The target is a heavy metal transport/detoxification protein from Planctomycetia: MSLLSRRSLLLAAAALTIAGLGSSVEARAESPAITYTTIQVKSMHCDACAKKIARKLYAIPGVVEVRADVPKNIAYVVPQKDKVLSPKQMWEAVEAAGFPVASLTGPTGTFQTKPR

Our starting binder is a nanobody, numbered sequentially along its chain: QLQLVESGGGLVQAGGSLRLSCTASGRTDGNGWFRQGPGKEREFVALINFQDGFAYYADSVKGRFTISRDNAKNTLYLQMNSLKSEDTAVYYCAALTWTGSPSNIEHYWGKGTRVTVSS

Predicted structure:
């Protein structure tokens, strides 16, 4: 630890902040990346609505958690680690619950219309 | 970091019952059971949503399985009744930790406990 105080080690303590992270991982694998999907629902006005939506979303392979912000009409879908959920499947699950989707934002992009 | 240990699996006849337990080594913000049958993807079985406190079930187990939690013991239970051959799978406990921000979600999985339902 005291070696870090040697100023020159600012560069060698490298292992910590600069350790090649920027060069190889920035491509796509970034730990702090949003791993969940945010689904804006056009009208999710009650807890019963949110429960119907969640039930359909839990049926998608790889879904681990669904949370809702009923006042904001938002459903959050949390995938199993290292799984990328299909935006189409999630969009269709909310529709199957009987609710139109306004938008969907996840690790593969933002969709204002049903993904293909 | 967080450790999840499942127990209670085994061999049981169709129509029988088993109770699975999952003990966490620390605090969790959501807990559930998932299963993986032979040649299948891991699928949702049941969970207790931390946010609303509500229990959710896959359609295939609704009415037969009951999830519950003992917060004092950090233990999640799955009571499985009226077992069918299609319930044969490795059952995994999963937990989430939600560290103050939606972007700080971590997932933890146990090693699984095998349930075999014989006819």
């Amino acid at each position: 630890m005291s070696l870090l105080s040697r100023r020159s080690l600012l560069l060698a303590a490298a292992a910590l902040t600069i350790a090649g992270l920027g060069s190889s991982v920035e491509a796509r694998a970034e730990s702090p990346a949003i791993t969940y999907t945010t689904i804006q629902v056009k009208s999710m006005h009650c807890d019963a609505c949110a429960k119907k939506i969640a039930r359909k979303l839990y049926a998608i392979p790889g879904v681990v958690e669904v949370r809702a912000d009923v006042p904001k009409n938002i459903a959050y879908v949390v995938p199993q680690k290292d799984k990328v959920l299909s935006p189409k499947q999630m969009w269709e699950a909310v529709e199957a619950a009987g609710f139109p989707v306004a938008s969907l934002t996840g690790p593969t992009g933002t969709f204002q219309t049903k993904p293909r | 970091q967080l450790q999840l240990v499942e127990s209670g699996g085994g061999l049981v006849q169709a129509g029988g019952s088993l109770r699975l337990s999952c003990t966490a080594s620390g605090r969790t913000d959501g807990n559930g059971w998932f299963r993986q049958g032979p040649g299948k993807e891991r699928e949702f079985v049941a969970l207790i949503n931390f946010q609303d406190g509500f229990a959710y079930y896959a359609d295939s187990v609704k009415g037969r399985f009951t999830i519950s939690r003992d917060n004092a013991k950090n233990t999640l239970y799955l009571q499985m009744n009226s077992l069918k051959s299609e319930d044969t799978a490795v059952y995994y406990c999963a937990a989430l930790t939600w560290t103050g921000s939606p972007s700080n979600i971590e997932h933890y999985w146990g090693k699984g406990t095998r349930v075999t339902v014989s006819s």

All the structures and effects we discuss come from computation, and none from experiment.

We begin with three binder mutations: asparagine 49 to aspartate, threonine 99 to aspartate and serine 103 to glycine. Asn49 hydrogen-bonds to the target's Tyr58, Glu65 and Val66 backbone, Thr99 has no steady contact, and Ser103 grazes target Tyr36. Predicted binding goes up, and this becomes our baseline. Yet Asp49 has no steady partner, and binder Gln51 loses its contacts too. A new salt bridge from binder Asp52 to target Lys51 may compensate, but we cannot credit any one mutation.

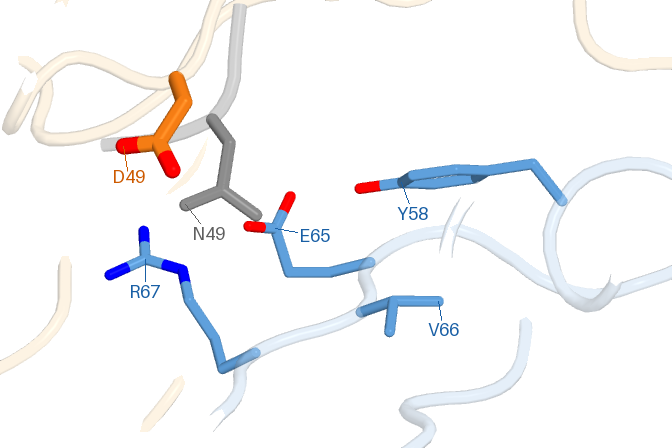
Asparagine 49 to aspartate, with the old side chain gray, the new one orange, and target Tyr58, Glu65, Val66 and Arg67 blue. These views use one predicted model apiece and draw its polar contacts as dashes; the text goes by what most predictions agree on, which may be fewer bonds.

Now take aspartate 29 to methionine with leucine 47 to tyrosine. The Asp29 backbone hydrogen-bonds to target Arg67, and Leu47 rests against target Tyr58. In the modelled complex, this is an affinity-reducing change, so we keep the baseline. The binder cannot be placed reliably, which leaves no contacts to explain why.

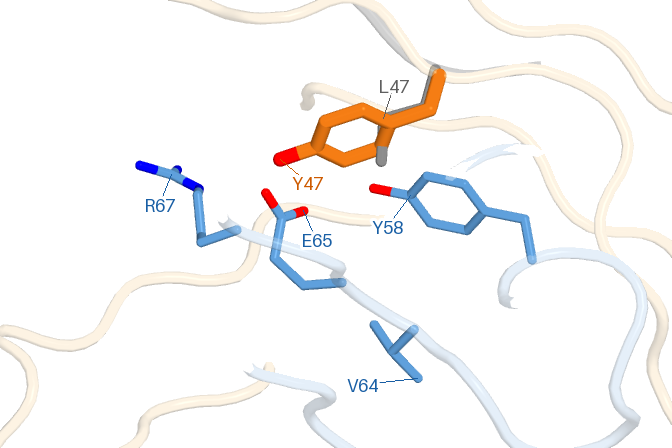
Leucine 47 to tyrosine, laid onto the baseline pose near target Tyr58, Val64 and Glu65.

Next come phenylalanine 54 to histidine and tyrosine 56 to phenylalanine. Both original rings lie against target Lys51, and Tyr56 also meets target Ala54 and Tyr58. Binding after these mutations is predicted to be greatly reduced. No dependable pose emerges; a more polar ring at 54 or the missing hydroxyl at 56 could be responsible.

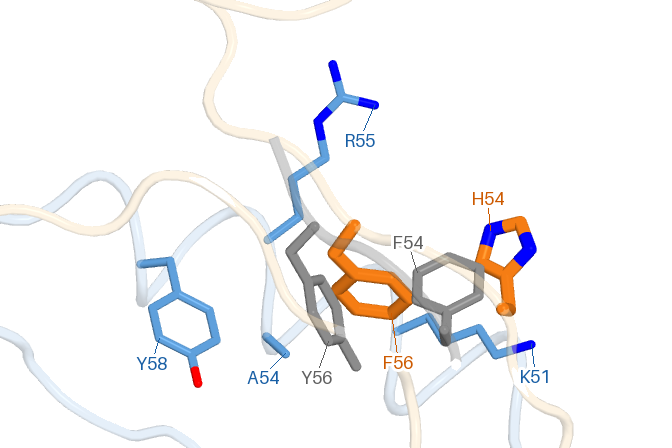
Phenylalanine 54 to histidine and tyrosine 56 to phenylalanine, beside target Lys51, Ala54, Arg55 and Tyr58.

Consider glycine 30 to serine and asparagine 104 to threonine, where neither original residue steadily touches the target. Predicted affinity improves over the baseline, and we carry both forward. Ser30 hydrogen-bonds to target Glu65, while binder Trp98 gains target Val78 and binder His107 gains target Gln80. Offering a hydroxyl to a carboxylate plausibly helps, although binder Asp29 loses its backbone bond and Thr104 may contribute indirectly.

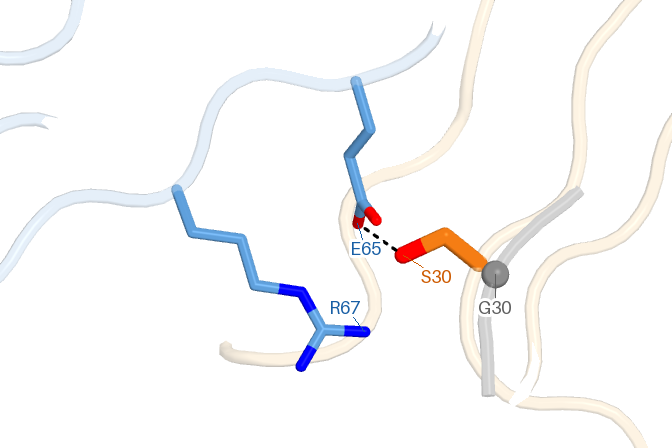
Glycine 30 to serine near target Glu65 and Arg67, with the old binder laid onto the new pose.

Our next design combines aspartate 29 to serine, tyrosine 56 to tryptophan and aspartate 99 to phenylalanine. Asp29 brushes target Arg67, Tyr56 lies along the target helix at Lys51, Ala54, Arg55 and Tyr58, and Asp99 has no steady partner. The predicted interaction suffers. The binder sits differently, with Ser29 free, Trp56 keeping only target Arg55, and Phe99 meeting target Asp47. Perhaps the larger ring at 56 fits the helix less well.

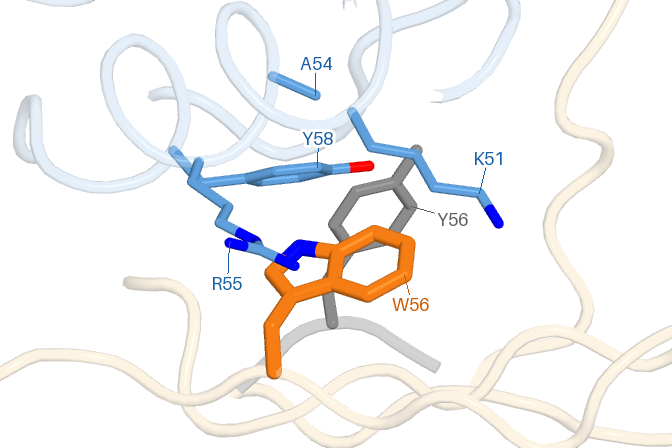
Tyrosine 56 to tryptophan, beside target Lys51, Ala54, Arg55 and Tyr58.

From the same baseline, take phenylalanine 54 to lysine, leucine 96 to isoleucine and threonine 104 to arginine. Phe54 touches target Lys51, Leu96 covers target Val64, Glu65 and Val78, and Thr104 makes no lasting contact. Predicted binding goes down sharply. Without a trustworthy pose, we can only suspect causes such as a lysine repelling target Lys51, or isoleucine's branching fitting poorly against the strands.

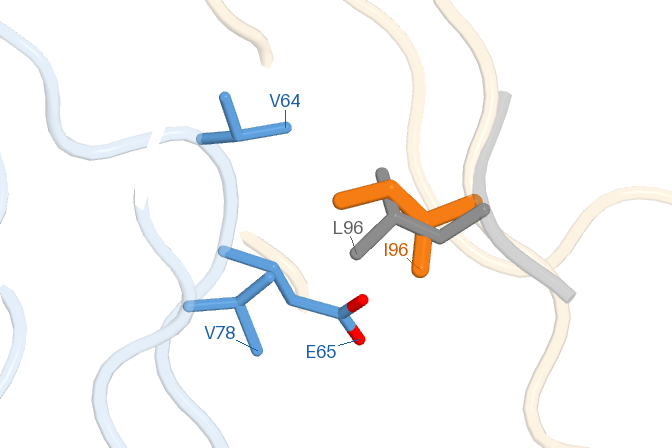
Leucine 96 to isoleucine, beside target Val64, Glu65 and Val78.

What about phenylalanine 54 to serine with glycine 103 to proline? Phe54 leans on target Lys51, while Gly103 has no steady contact. For the complex, this is predicted to be a strongly affinity-reducing change, and the pose is uncertain. Serine gives up the ring's broad surface and proline restricts the backbone, so either could matter.

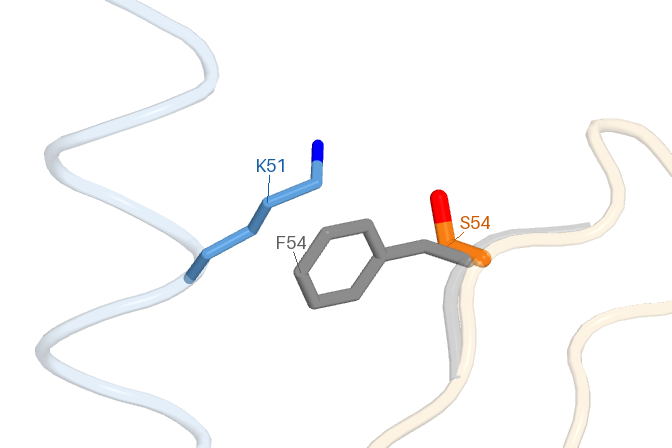
Phenylalanine 54 to serine, laid onto the baseline pose near target Lys51.

Now we have tyrosine 56 to tryptophan, glycine 103 to serine and glutamate 106 to arginine. Of these residues, only Tyr56 steadily touches the target, along its helix. Binding afterward is expected to be much reduced. There is no reliable structure to interpret, though both designs containing Trp56 fall behind.

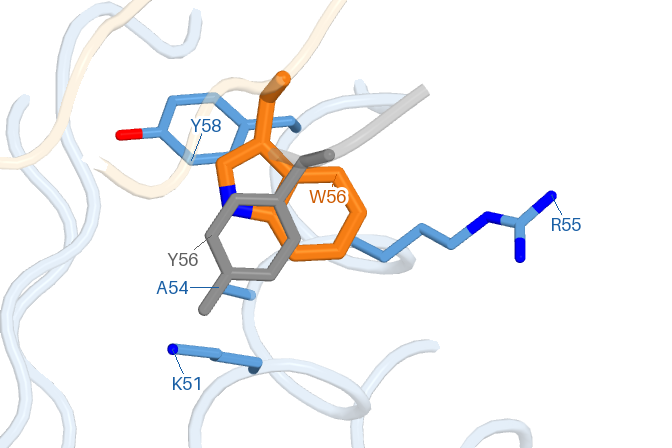
Tyrosine 56 to tryptophan, with target helix residues Lys51, Ala54, Arg55 and Tyr58.

Let us turn to asparagine 31 to methionine and isoleucine 105 to valine. Asn31 has no steady partner, and Ile105 sits against target Ile34, Tyr36 and Val78. Computed affinity shows a large improvement over the baseline, and we keep both mutations. Val105 still touches target Tyr36 and Val78, and now forms a backbone-to-backbone hydrogen bond with target Ile34. The smaller side chain may let the loop settle alongside that strand, although Met31, itself without steady contact, could also help.

Elsewhere, binder Asp49 gains a salt bridge to target Arg67, and the backbone of binder Arg42 bonds to target Gln80. Binder Leu47 trades target Tyr58 for Glu65, and binder Lys62 is no longer near the like charge of target Arg55.

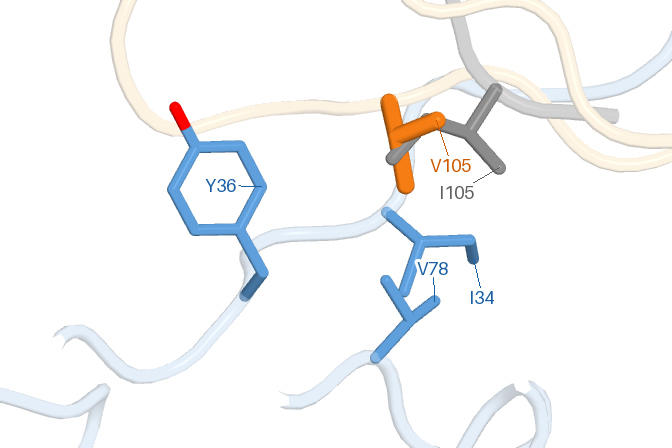
Isoleucine 105 to valine, beside target Ile34, Tyr36 and Val78.

Here is a single mutation, glycine 100 to tyrosine, at a position with no steady target contact. The modelled interaction suffers badly. Tyr100 gains a hydrogen bond to target Arg67, while binder Tyr56 loses target Arg55. The contacts hardly explain so large a drop; the loop may need glycine's flexibility.

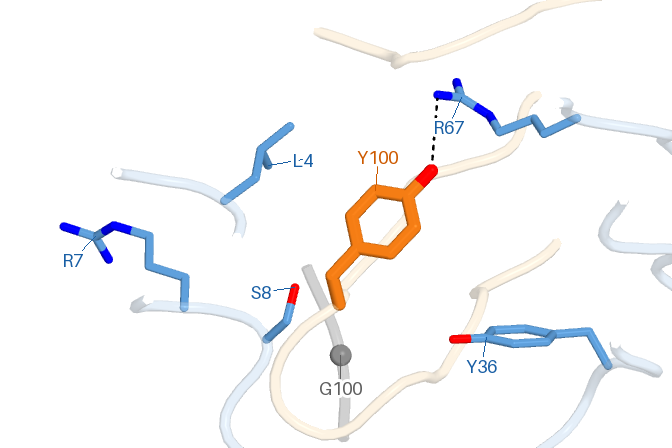
Glycine 100 to tyrosine near target Tyr36 and Arg67, with the old binder laid onto the new pose.

Next are aspartate 52 to tyrosine, tryptophan 98 to histidine and tyrosine 108 to leucine. Asp52 forms a salt bridge with target Lys51, and Tyr108 has no steady contact. Trp98 spreads across target Tyr36, Glu65, Arg67, Tyr76 and Val78, hydrogen-bonding to that glutamate. Predicted binding goes down steeply. The pose shifts, His98 retains only target Arg67, and the salt bridges from binder positions 49 and 52 disappear. Histidine is probably too small to cover this surface, though its effect is not isolated.

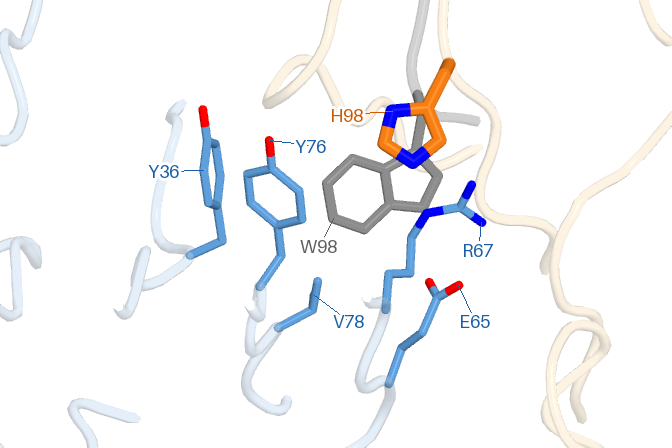
Tryptophan 98 to histidine, among target Tyr36, Glu65, Arg67, Tyr76 and Val78.

Another design pairs aspartate 52 to glutamine with tyrosine 56 to aspartate. Asp52 bridges to target Lys51, and Tyr56 covers the same helix. In complex with the target, this variant is computed to reduce affinity greatly. Its placement is unresolved, but losing both a charge pair and an aromatic surface is a plausible cost.

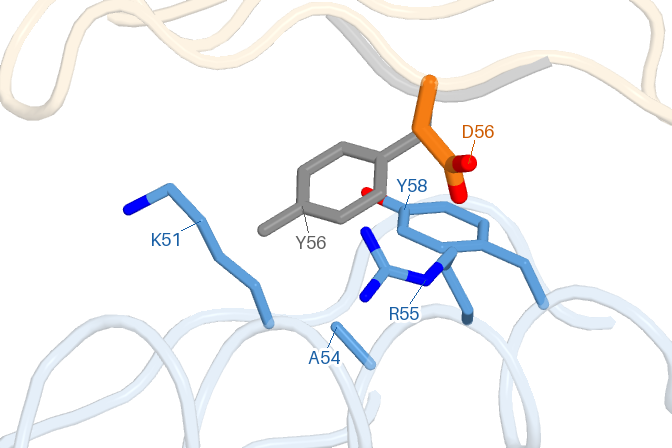
Tyrosine 56 to aspartate, laid onto the baseline pose near target Lys51, Ala54, Arg55 and Tyr58.

Now consider serine 30 to alanine and tyrosine 108 to threonine. Ser30 hydrogen-bonds to target Glu65, while Tyr108 has no lasting partner. Binding after this pair is reduced, by prediction. Ala30 only skims the glutamate, the pose shifts, and binder Leu96 loses target Val78. That fits an anchoring role for the serine hydroxyl, although position 108 may share the blame.

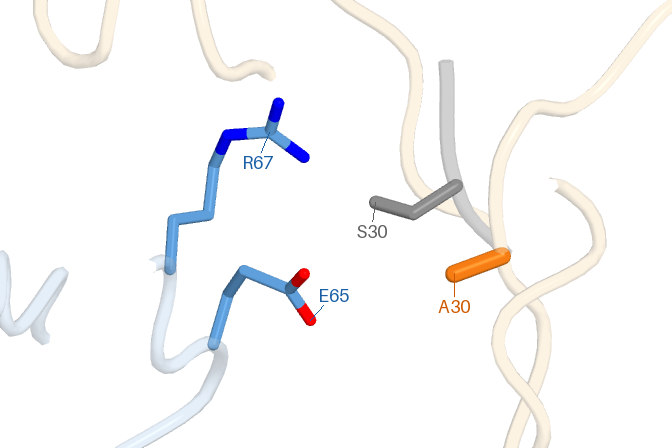
Serine 30 to alanine, beside target Glu65 and Arg67.

We come to leucine 47 to tyrosine on its own, with Leu47 currently against target Glu65. Predicted affinity shows a steep decline from the baseline. The binder takes a different pose, with Tyr47 on target Ala59, Ile60 and Pro61. We might infer that the original arrangement has no room for the ring.

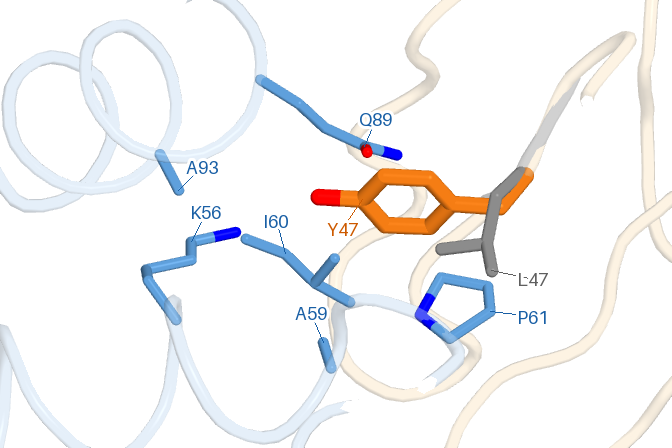
Leucine 47 to tyrosine near target Ala59, Ile60 and Pro61, with the old binder laid onto the new pose.

Then come serine 30 to phenylalanine and leucine 47 to valine. Both original residues contact target Glu65, the serine through a hydrogen bond. The computed interaction suffers severely. In a different pose, Phe30 meets target Arg55 and Ala59, and Val47 just reaches that alanine. A bulky group in place of the hydroxyl, a shorter side chain at 47, or both may undo the fit around the glutamate.

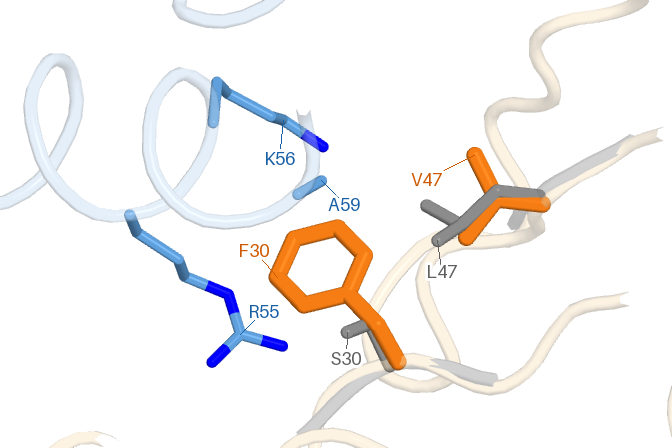
Serine 30 to phenylalanine and leucine 47 to valine near target Arg55, Lys56 and Ala59, with the old binder laid onto the new pose.

Take proline 102 to tryptophan, histidine 107 to threonine and tyrosine 108 to leucine. Pro102 grazes target Tyr36, His107 touches target Ile34 and Gln80, and Tyr108 has no steady contact. Predicted binding goes far down. The pose shifts, Thr107 makes only glancing contacts, and neither Trp102 nor Leu108 finds a partner. Binder Gly103 also loses its backbone bond with target Tyr36, suggesting that the loop's pairing with the strand is disturbed.

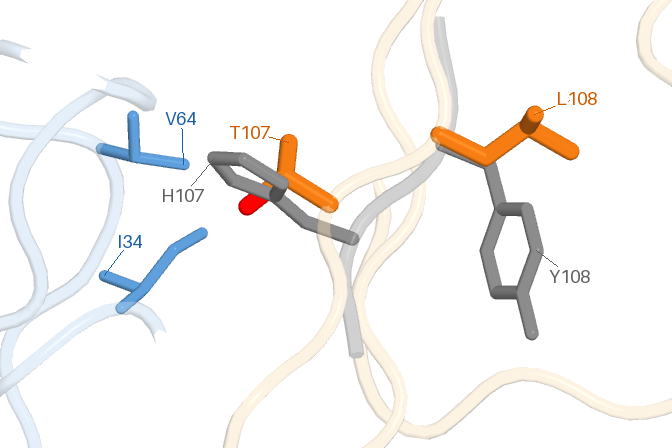
Histidine 107 to threonine and tyrosine 108 to leucine near target Ile34 and Val64, with the old binder laid onto the new pose.

In the same loop, we have threonine 104 to phenylalanine and glutamate 106 to tyrosine. Thr104 rests on target Ile34, and Glu106 on target Ala33. For the modelled complex, this is a strongly affinity-reducing change. No convincing pose is found, so crowding by the new rings remains a guess.

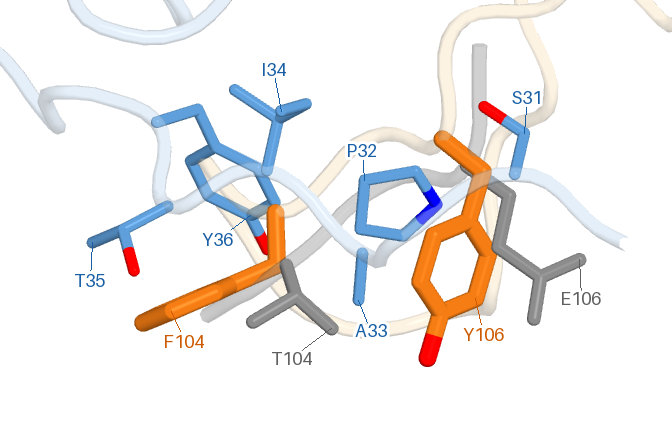
Threonine 104 to phenylalanine and glutamate 106 to tyrosine, laid onto the baseline pose along target Ser31 through Tyr36.

Now take histidine 107 to valine, where His107 lies against target Ile34 and Gln80. Binding after this mutation is predicted to improve, and we keep it. Val107 retains target Ile34 and adds a backbone-to-backbone hydrogen bond with target Pro32. Valine favors extended backbones, which may help lengthen the pairing. Threonine has a similar shape, but it is more polar and appears here only alongside other mutations.

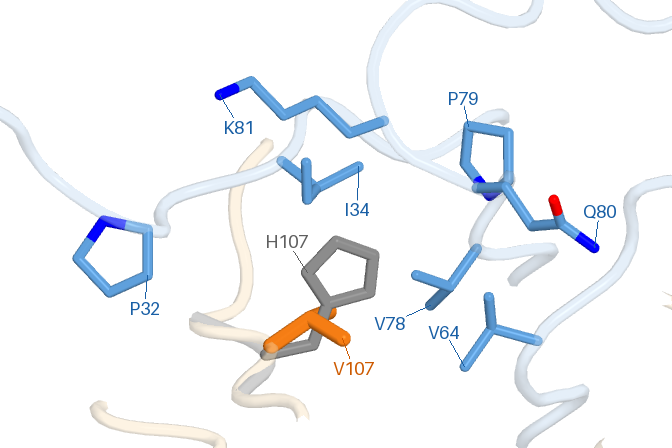
Histidine 107 to valine, near target Pro32, Ile34, Val78 and Gln80.

This is our best design overall, predicted to bind far better than the start: QLQLVESGGGLVQAGGSLRLSCTASGRTDSMGWFRQGPGKEREFVALIDFQDGFAYYADSVKGRFTISRDNAKNTLYLQMNSLKSEDTAVYYCAALTWDGSPGTVEVYWGKGTRVTVSS

It carries Ser30, Met31, Asp49, Asp99, Gly103, Thr104, Val105 and Val107 as its mutations.

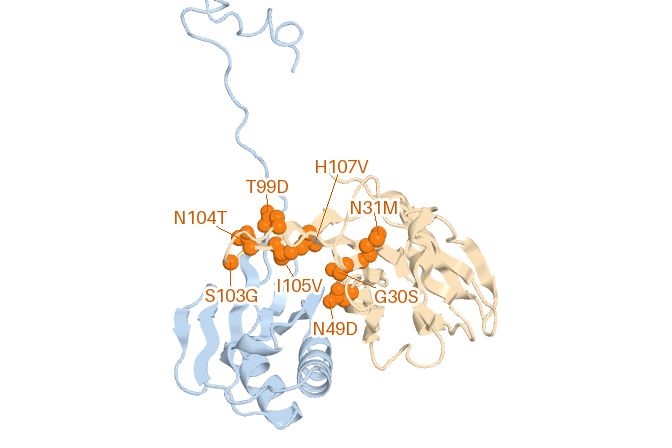
The whole final complex, with the target pale blue, the binder pale orange, and side chains that differ from the start as orange spheres.

So what does this target want? The predictions favor a binder loop that pairs with the target's backbone, joining binder Gly103, Val105 and Val107 to target Tyr36, Ile34 and Pro32, respectively. Compact, nonpolar side chains suit 105 and 107. Beside them, binder Leu96 and the broad ring of Trp98 cover the target's strands, while the binder's aromatic Phe54 and Tyr56 lie along the helix. The favored polar partners are a small hydroxyl at binder position 30 for target Glu65, and a carboxylate at 49 for target Arg67, despite the glutamate's like charge nearby.

The predictions argue most directly against tyrosine at binder positions 47 and 100, where leucine and glycine fare far better. Less certainly, because those mutations come in groups, they disfavor replacing the rings at 54, 56 and 98, removing the hydroxyl at 30, or adding bulky residues or proline to the stretch from 102 to 106.